# Antibody substitutions against ribosomal protein uL29

Target, large ribosomal subunit protein uL29 from Blattabacterium (residues written without a prefix): MKNSEIKTLLIDDLIYEIQVHEKNYQNIKFYHSIKIHKNPMIIRILRRKIARLKTELNKKINDRKTKKI

Starting antibody Fv (heavy chain H:, light chain L:, each numbered sequentially): VH: QVQLVQSGAEVKKPGASVKVSCRASGYSLFSDFISWVRQAPGQGLEWMGWILFQLGHTDYSQKLQGRVTMTTDTSTNTVYMELRTLQSDDTAVYYCARSGGDGEYDDDDDALDVWGQGTTVTVSS VL: DVVMTQSPLSLPVTLGQPASISCRSSQSLLNSKGNTYLNWFQQGPGQSPRRLIYKASNRASGVPDRFSGSGSGTDFTLKISRVEAEDVGVYYCMQDLQEPITFGGGTKVEIK

A model of the two together, with the target as the first chain:
Amino acid sequence: MKNSEIKTLLIDDLIYEIQVHEKNYQNIKFYHSIKIHKNPMIIRILRRKIARLKTELNKKINDRKTKKI
Amino acid sequence: QVQLVQSGAEVKKPGASVKVSCRASGYSLFSDFISWVRQAPGQGLEWMGWILFQLGHTDYSQKLQGRVTMTTDTSTNTVYMELRTLQSDDTAVYYCARSGGDGEYDDDDDALDVWGQGTTVTVSS
Amino acid sequence: DVVMTQSPLSLPVTLGQPASISCRSSQSLLNSKGNTYLNWFQQGPGQSPRRLIYKASNRASGVPDRFSGSGSGTDFTLKISRVEAEDVGVYYCMQDLQEPITFGGGTKVEIK
């Protein structure tokens, strides 16, 4: 998902996407820890996506502190 | 249909802590912001802060920053508010109240549209 | 912080007569999209607050049409066209334009 697509998500959507991707990330980390050697690029990509979603959620939560705009 | 049910009255001594629960029934709080508002005897309403239910983000009023902690239990659809280092002027009725959505325009804009029944906290020596 | 000032502090009323409550904010509650973030609540004796009006003039679900809100910018009014016994209690204005969310000091409505 591109950054521009993440910025169009509402708070409800962002919460849902974070939960989905965090669940995916924990599953992938578990398989890695038991020596199912996954491509480390997949883990890195998923971690980055979660960080982008959380950054946008924090921005939208902070924007909610004032409705002037 | 949404109903917020709070825990029962508490009597505390100065310096203690109190933890009040607020459970939603008939509806999942998922993306709701739950505010806490208190009312000292014979006084007006004072906003304490909110918590975003599902992920636990909080914002506290500056007056109470450092003494208040809000948490959630998503498995029981419950919000908790803890106020530490209680003083006599913390004697009040404590309300939880719902704010939903992200603040975009609609007819059901929801600033504190559903309130709990209130929890009386008395702080006396 | 946005300071909300209500008047009067006490409002004795006669059943069946109109009542009017004023609220003033220390800054405009109008945003760039044309929304005005002013709310009215009623708290009956021994009860939780309930929302009457949102966005200055919209009645909340289940609120009788004898309640109306008006005003713009910094000056707002709640009107009750014909006071009934169940209307007793304390009325609060509240702004949710920006945090901290702040309330007016309240107006106690009672039957004289």
């Amino acid at each position: 998902m591109k950054n521009s697509e993440i910025k169009t998500l509402l708070i409800d959507d962002l919460i849902y996407e974070i939960q989905v991707h965090e669940k995916n990330y924990q599953n992938i980390k578990f398989y890695h820890s038991i020596k199912i050697h996954k491509n480390p690029m997949i883990i890195r990509i998923l971690r980055r996506k979660i960080a982008r979603l959380k950054t946008e959620l924090n921005k939208k939560i902070n924007d909610r502190k004032t409705k002037k705009i | 249909q949404v109903q917020l049910v709070q825990s029962g009255a508490e009597v505390k001594k100065p310096g203690a802590s109190v933890k009040v629960s607020c459970r939603a029934s008939g509806y999942s709080l998922f993306s709701d912001f739950i505010s806490w508002v208190r009312q000292a005897p014979g006084q007006g309403l004072e906003w304490m802060g909110w918590i975003l239910f599902q992920l636990g983000h909080t914002d506290y009023s500056q007056k109470l920053q450092g003494r208040v902690t809000m948490t959630t239990d998503t498995s029981t659809n419950t919000v908790y508010m803890e106020l530490r280092t209680l003083q006599s002027d913390d004697t009040a009725v404590y309300y939880c109240a719902r704010s939903g959505g992200d603040g975009e325009y609609d007819d059901d804009d929801d600033a504190l549209d559903v309130w709990g029944q209130g929890t009386t906290v008395t702080v006396s020596s | 912080d946005v300071v909300m000032t209500q008047s009067p502090l006490s409002l004795p009323v006669t059943l069946g007569q109109p009542a009017s409550i004023s609220c003033r904010s220390s800054q405009s509650l109008l945003n760039s999209k044309g929304n005005t973030y002013l709310n009215w609540f009623q708290q009956g004796p021994g009860q939780s607050p309930r929302r009457l009006i949102y966005k200055a003039s919209n009645r909340a679900s289940g609120v009788p049409d004898r309640f109306s809100g008006s005003g713009s910018g910094t000056d707002f009014t709640l009107k009750i066209s014909r006071v009934e016994a169940e209307d007793v209690g304390v009325y609060y204005c509240m702004q949710d334009l920006q945090e901290p969310i702040t309330f007016g000091g309240g107006t106690k409505v009672e039957i004289k």

All structures and binding effects here are computed, not measured.

## Design 1

Problem: How does H:L55R/H:G103L/L:Y37G, spanning CDR-H2, CDR-H3 and CDR-L1, compare with the start?

Solution: It ranks worse. Neither antibody has a reliable modelled position on the target, so contacts cannot explain why. The start remains the working design.

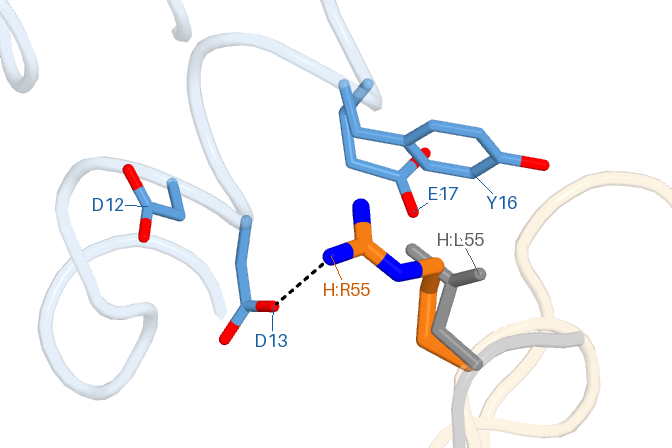
H:L55R near target Asp12, Asp13, Tyr16 and Glu17, with the old side chain gray, the new one orange and target residues blue. Dashes in these pictures mark polar contacts in a single prediction; the text counts only contacts that most of the models share.

## Design 2

Problem: What does H:F33K in CDR-H1 do?

Solution: Predicted affinity is lower, and the substitution is dropped. A flexible, charged chain replaces an aromatic ring, but with both placements uncertain, no particular contact can be blamed.

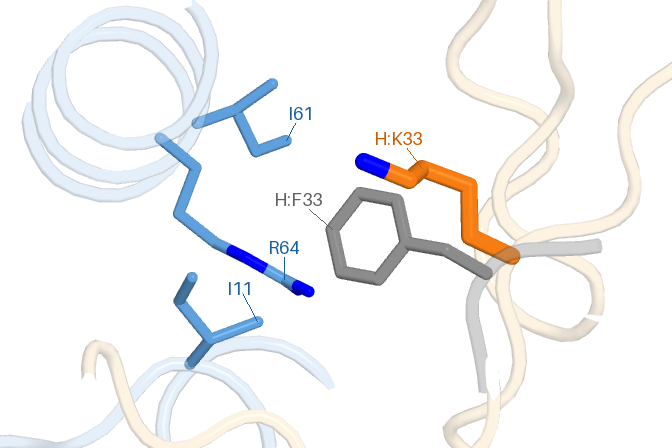
H:F33K with target Ile11, Ile61 and Arg64.

## Design 3

Problem: How does H:G101S/H:Y105S/H:D106Q in CDR-H3 fare?

Solution: It ranks better and becomes the working design. The antibody now settles into a credible pose. H:Ser101 grazes Ile11 and Asp12, H:Ser105 brushes Leu10, and H:Gln106 lies lightly against Leu10 and Lys60. Such faint contacts suggest a change in loop shape or charge is responsible, though no substitution can be credited individually.

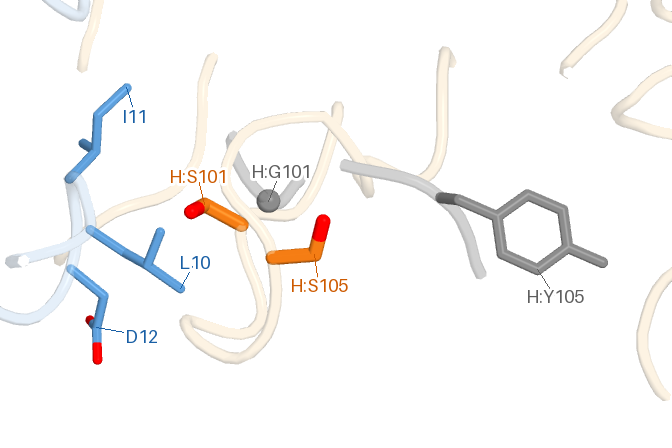
H:G101S/H:Y105S with target Leu10, Ile11 and Asp12.

## Design 4

Problem: What follows from H:L52Y in CDR-H2?

Solution: Predicted affinity is much lower, so leucine stays. H:Leu52 rests against Ile15 and Ile61, hydrophobic residues on the target's helices. With tyrosine, the complex has no dependable pose. The larger, hydroxyl-bearing ring probably fits this nonpolar patch poorly.

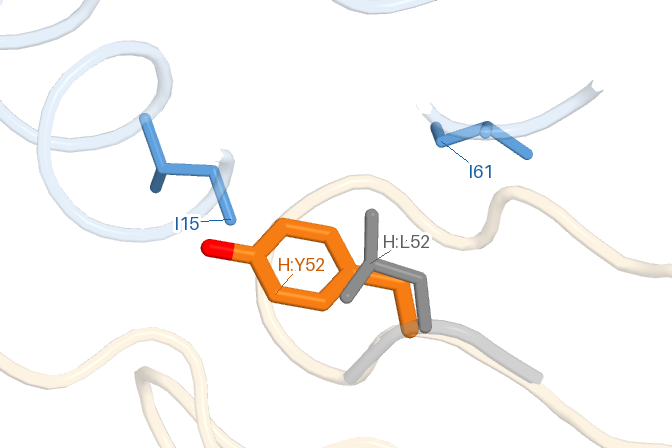
H:L52Y with target Ile15 and Ile61.

## Design 5

Problem: Does H:E104V/L:Q27W/L:L97E, across CDR-H3, CDR-L1 and CDR-L3, change the ranking?

Solution: It ranks far worse and is discarded. H:Glu104 only skims Leu10, as L:Gln27 does Lys68. L:Leu97 does more, lying against Lys67 and Lys68 and forming a main-chain hydrogen bond with Lys67. Glutamate may suit the lysines' hydrocarbon stems less well than leucine, but the variant's placement is uncertain and any of the substitutions could be responsible.

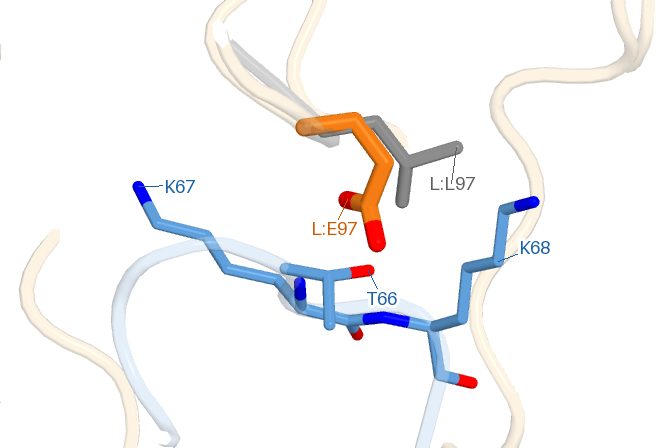
L:L97E with target Thr66, Lys67 and Lys68.

## Design 6

Problem: What is the effect of H:D102Y in CDR-H3?

Solution: The ranking is about the same, and Design 3 remains the working design. H:Asp102 has no lasting target contact, and tyrosine merely brushes Leu10, apparently too little to matter.

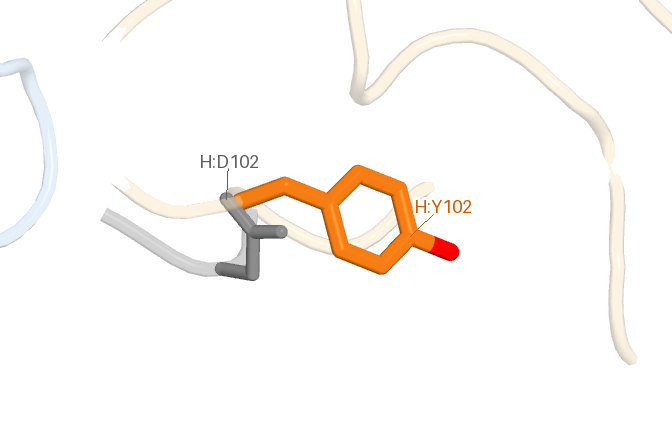
H:D102Y, with no target residue close enough to draw.

## Design 7

Problem: How does H:L52Q/H:D107E/H:D109I, in CDR-H2 and CDR-H3, compare?

Solution: It ranks worse and is set aside, with no reliable pose. Polar glutamine replaces the leucine against Ile15 and Ile61, while isoleucine cannot reproduce the salt bridge from H:Asp109 to Arg64. Either loss could matter. H:Asp107 has no persistent contact to lose.

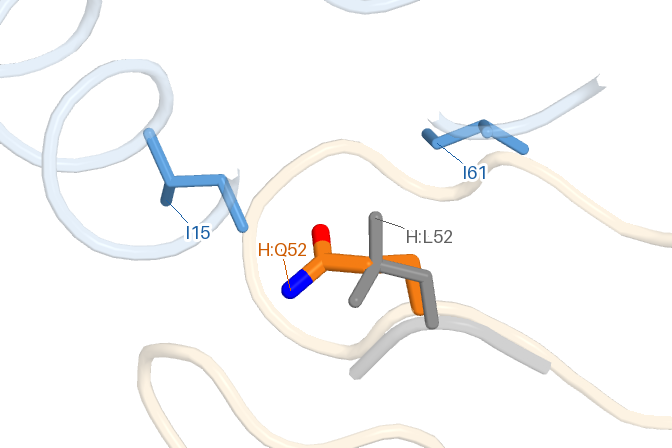
H:L52Q with target Ile15 and Ile61.

## Design 8

Problem: What happens with H:F33L/H:L52I/H:G103V, one substitution in each heavy-chain CDR?

Solution: Predicted affinity falls sharply, and the working design stands. H:Phe33 sits against Ile11 and Arg64, H:Leu52 against Ile15 and Ile61, and H:Gly103 just reaches Leu10. The variant cannot be placed with confidence. All the replacements are hydrophobic, which suggests that shape matters too.

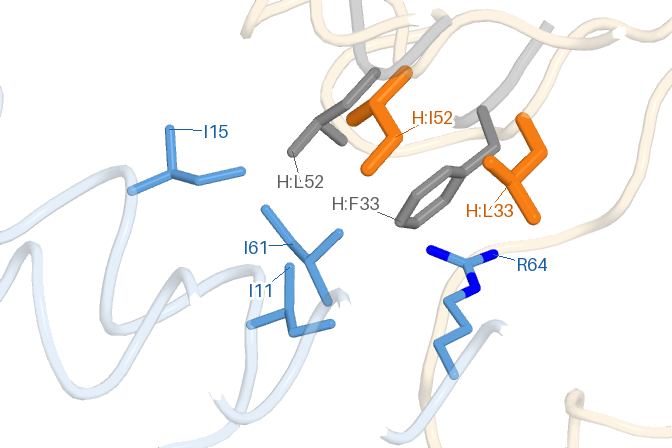
H:F33L/H:L52I with target Ile11, Ile15, Ile61 and Arg64.

## Design 9

Problem: Where does H:S31V/H:L52I/H:S101V, also spanning the heavy-chain CDRs, rank?

Solution: It ranks far worse and is not kept. H:Ser31 hydrogen-bonds to Asp12, and valine has no hydroxyl to do so. Isoleucine reshapes the side chain facing Ile15 and Ile61, and another valine replaces the serine grazing Ile11 and Asp12. No clear pose remains to separate these effects.

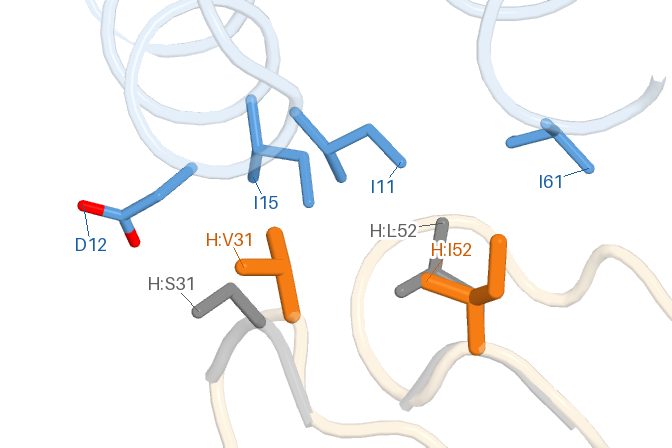
H:S31V/H:L52I with target Ile11, Asp12, Ile15 and Ile61.

## Design 10

Problem: What comes of H:F30L/H:F33L/L:L97I, in CDR-H1 and CDR-L3?

Solution: Predicted affinity is far lower, so all are dropped. H:Phe30 lies across Ile15, Tyr16 and Gln19, H:Phe33 meets Ile11 and Arg64, and L:Leu97 meets Lys67 and Lys68. The variant has no settled pose. Leucines may cover less surface than the rings, and isoleucine's earlier branching may disturb the fit against the lysines.

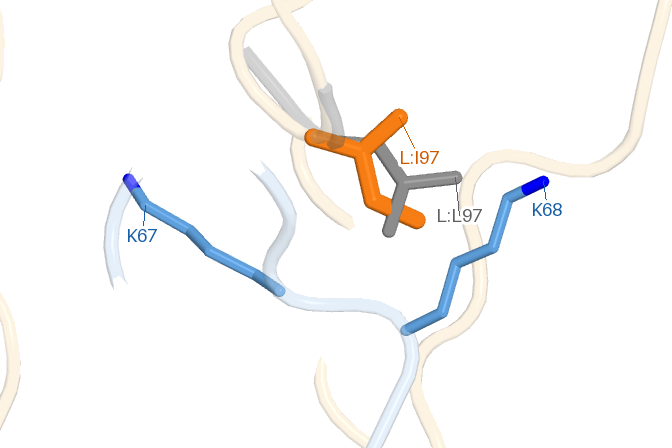
L:L97I with target Lys67 and Lys68.

## Design 11

Problem: How does H:F30Y/L:E99K, in the same loops, perform?

Solution: It ranks much worse, leaving the working design unchanged. Tyrosine adds a hydroxyl to the ring against Ile15, Tyr16 and Gln19. L:Glu99 lies along Lys65, their backbones hydrogen-bonded, so lysine here could bring like charges together. With the new pose unresolved, either explanation remains possible.

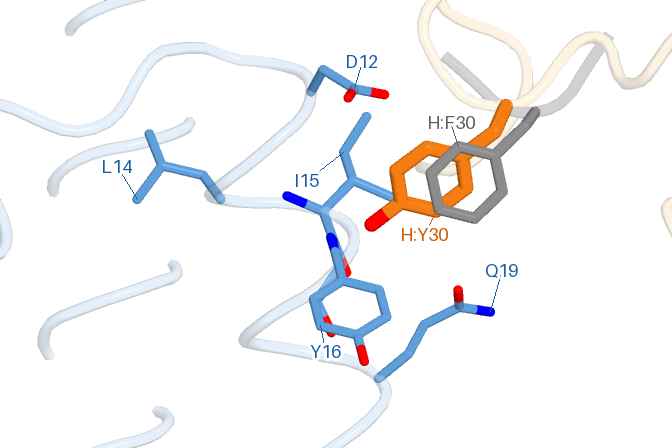
H:F30Y with target Asp12, Ile15, Tyr16 and Gln19.

## Design 12

Problem: What does H:H57R/H:D102Y, in CDR-H2 and CDR-H3, do?

Solution: Predicted affinity is higher, and this becomes the working design. Like the histidine, H:Arg57 hydrogen-bonds to Asn58 and leans on Ile61, roles that suit its polar tip and long stem. H:Tyr102 now rests against Arg64, where aspartate had no stable contact. Since H:D102Y alone is neutral in Design 6, the gain probably needs the arginine, by itself or together with the tyrosine.

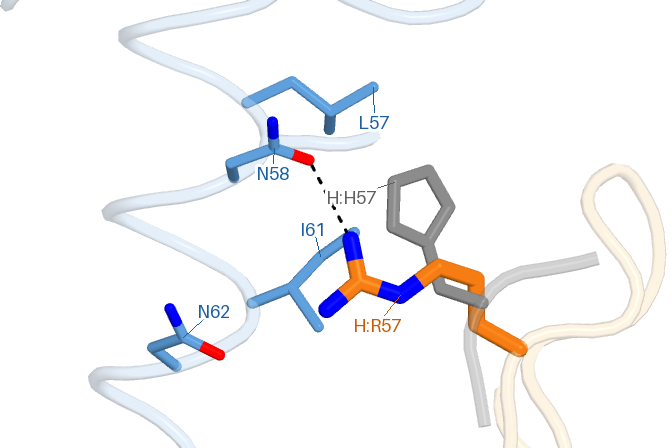
H:H57R with target Leu57, Asn58, Ile61 and Asn62.

## Design 13

Problem: How does H:R57H/H:S99A/L:K33N, across CDR-H2, CDR-H3 and CDR-L1, fare?

Solution: It ranks far worse, and Design 12 stays. Histidine returns to the position facing Asn58 and Ile61, alanine removes a hydroxyl near Arg64, and asparagine replaces a lysine skimming Ile69. The pose becomes unreliable. Design 3 holds its pose with histidine, so the reversion alone may not explain this.

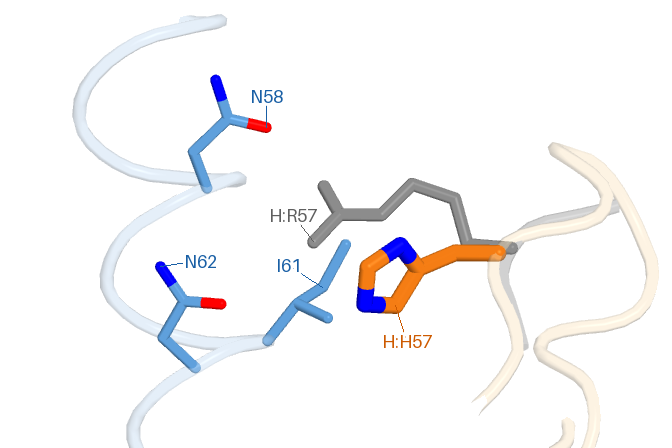
H:R57H with target Asn58, Ile61 and Asn62.

## Design 14

Problem: What is the result of H:E104R in CDR-H3?

Solution: Predicted affinity is much higher, giving a new working design. Glutamate grazes Leu10, while arginine grazes both Leu10 and Asp12. Elsewhere, H:Gly103 gains a main-chain hydrogen bond with Ile11, H:Ser31 regains its hydrogen bond to Asp12, and H:Tyr102 reaches Lys67, although L:Asp96 loses its salt bridge to that lysine. Positive charge near Asp12, in an otherwise acidic loop, may help CDR-H3 settle, even without a salt bridge from the arginine to the target.

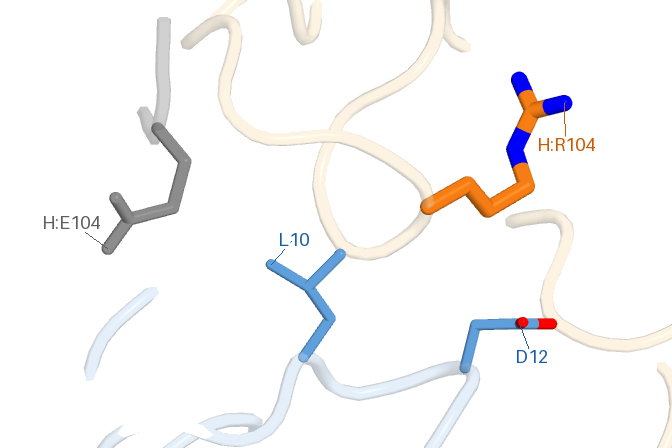
H:E104R with target Leu10 and Asp12.

## Design 15

Problem: What does H:D110G in CDR-H3 change?

Solution: The design ranks worse, so aspartate stays. H:Asp110 forms salt bridges with Arg64 and Lys67, whereas glycine makes no lasting contact. The H:Asp59 salt bridge to Lys65 also goes, as does the packing of H:Gln54 against Gln19 and H:Tyr102 against Lys67. H:Gln106 settles against Leu10 and L:Asp96 pairs with Lys67 again, but these apparently cannot make up for the losses.

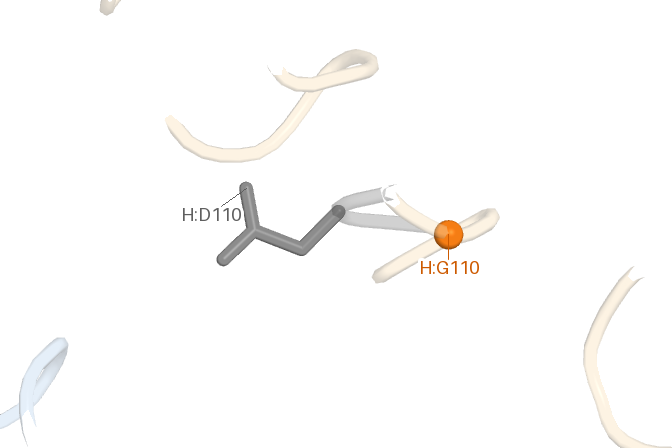
H:D110G, with no target residue close enough to draw.

## What the target wants

Design 14 is the best overall. It carries H:H57R/H:G101S/H:D102Y/H:E104R/H:Y105S/H:D106Q, ranks far better than the start and has a confidently predicted interface.

Final sequence: VH: QVQLVQSGAEVKKPGASVKVSCRASGYSLFSDFISWVRQAPGQGLEWMGWILFQLGRTDYSQKLQGRVTMTTDTSTNTVYMELRTLQSDDTAVYYCARSGSYGRSQDDDDALDVWGQGTTVTVSS VL: DVVMTQSPLSLPVTLGQPASISCRSSQSLLNSKGNTYLNWFQQGPGQSPRRLIYKASNRASGVPDRFSGSGSGTDFTLKISRVEAEDVGVYYCMQDLQEPITFGGGTKVEIK

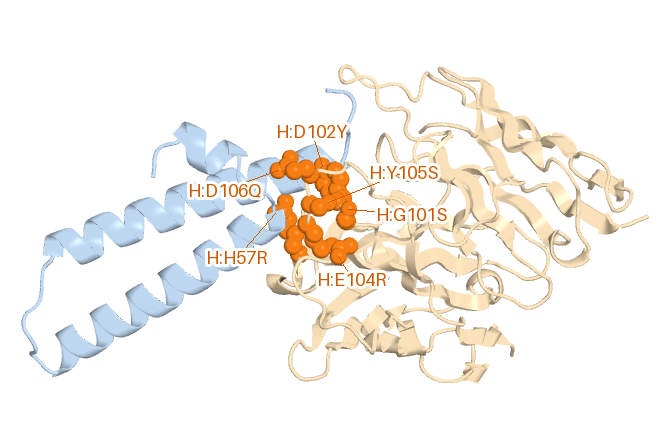
The whole final complex, with the target pale blue, the antibody pale orange and side chains that differ from the start as orange spheres.

On the target's helices, the predictions favor closely fitted hydrophobic side chains: H:Phe30 against Ile15 and Tyr16, H:Phe33 against Ile11 and Arg64, and H:Leu52 between Ile15 and Ile61. H:Trp50 and H:Leu55 extend this patch. Around it, they favor hydrogen-bond donors, with H:Ser31 at Asp12 and H:Arg57 at Asn58 and Asn62.

Charge preferences are local. Arginine is favored at H:104, near Asp12, while the basic end of the target pairs with acids: H:Asp110 with Arg64 and Lys67, and H:Asp59 with Lys65. H:Tyr102 adds a ring against Arg64 and Lys67.

Backbones matter too. H:Gly103 bonds to the main chain of Ile11 and Asp12, and L:Ser32, L:Leu97 and L:Glu99 to that of Lys68, Lys67 and Lys65, respectively.

The predictions argue most directly against tyrosine at H:52, lysine at H:33 and glycine at H:110. Even conservative swaps at H:30, H:33, H:52 and L:97 appear only in lower-ranked combinations, so the predictions favor keeping those side chains as they are.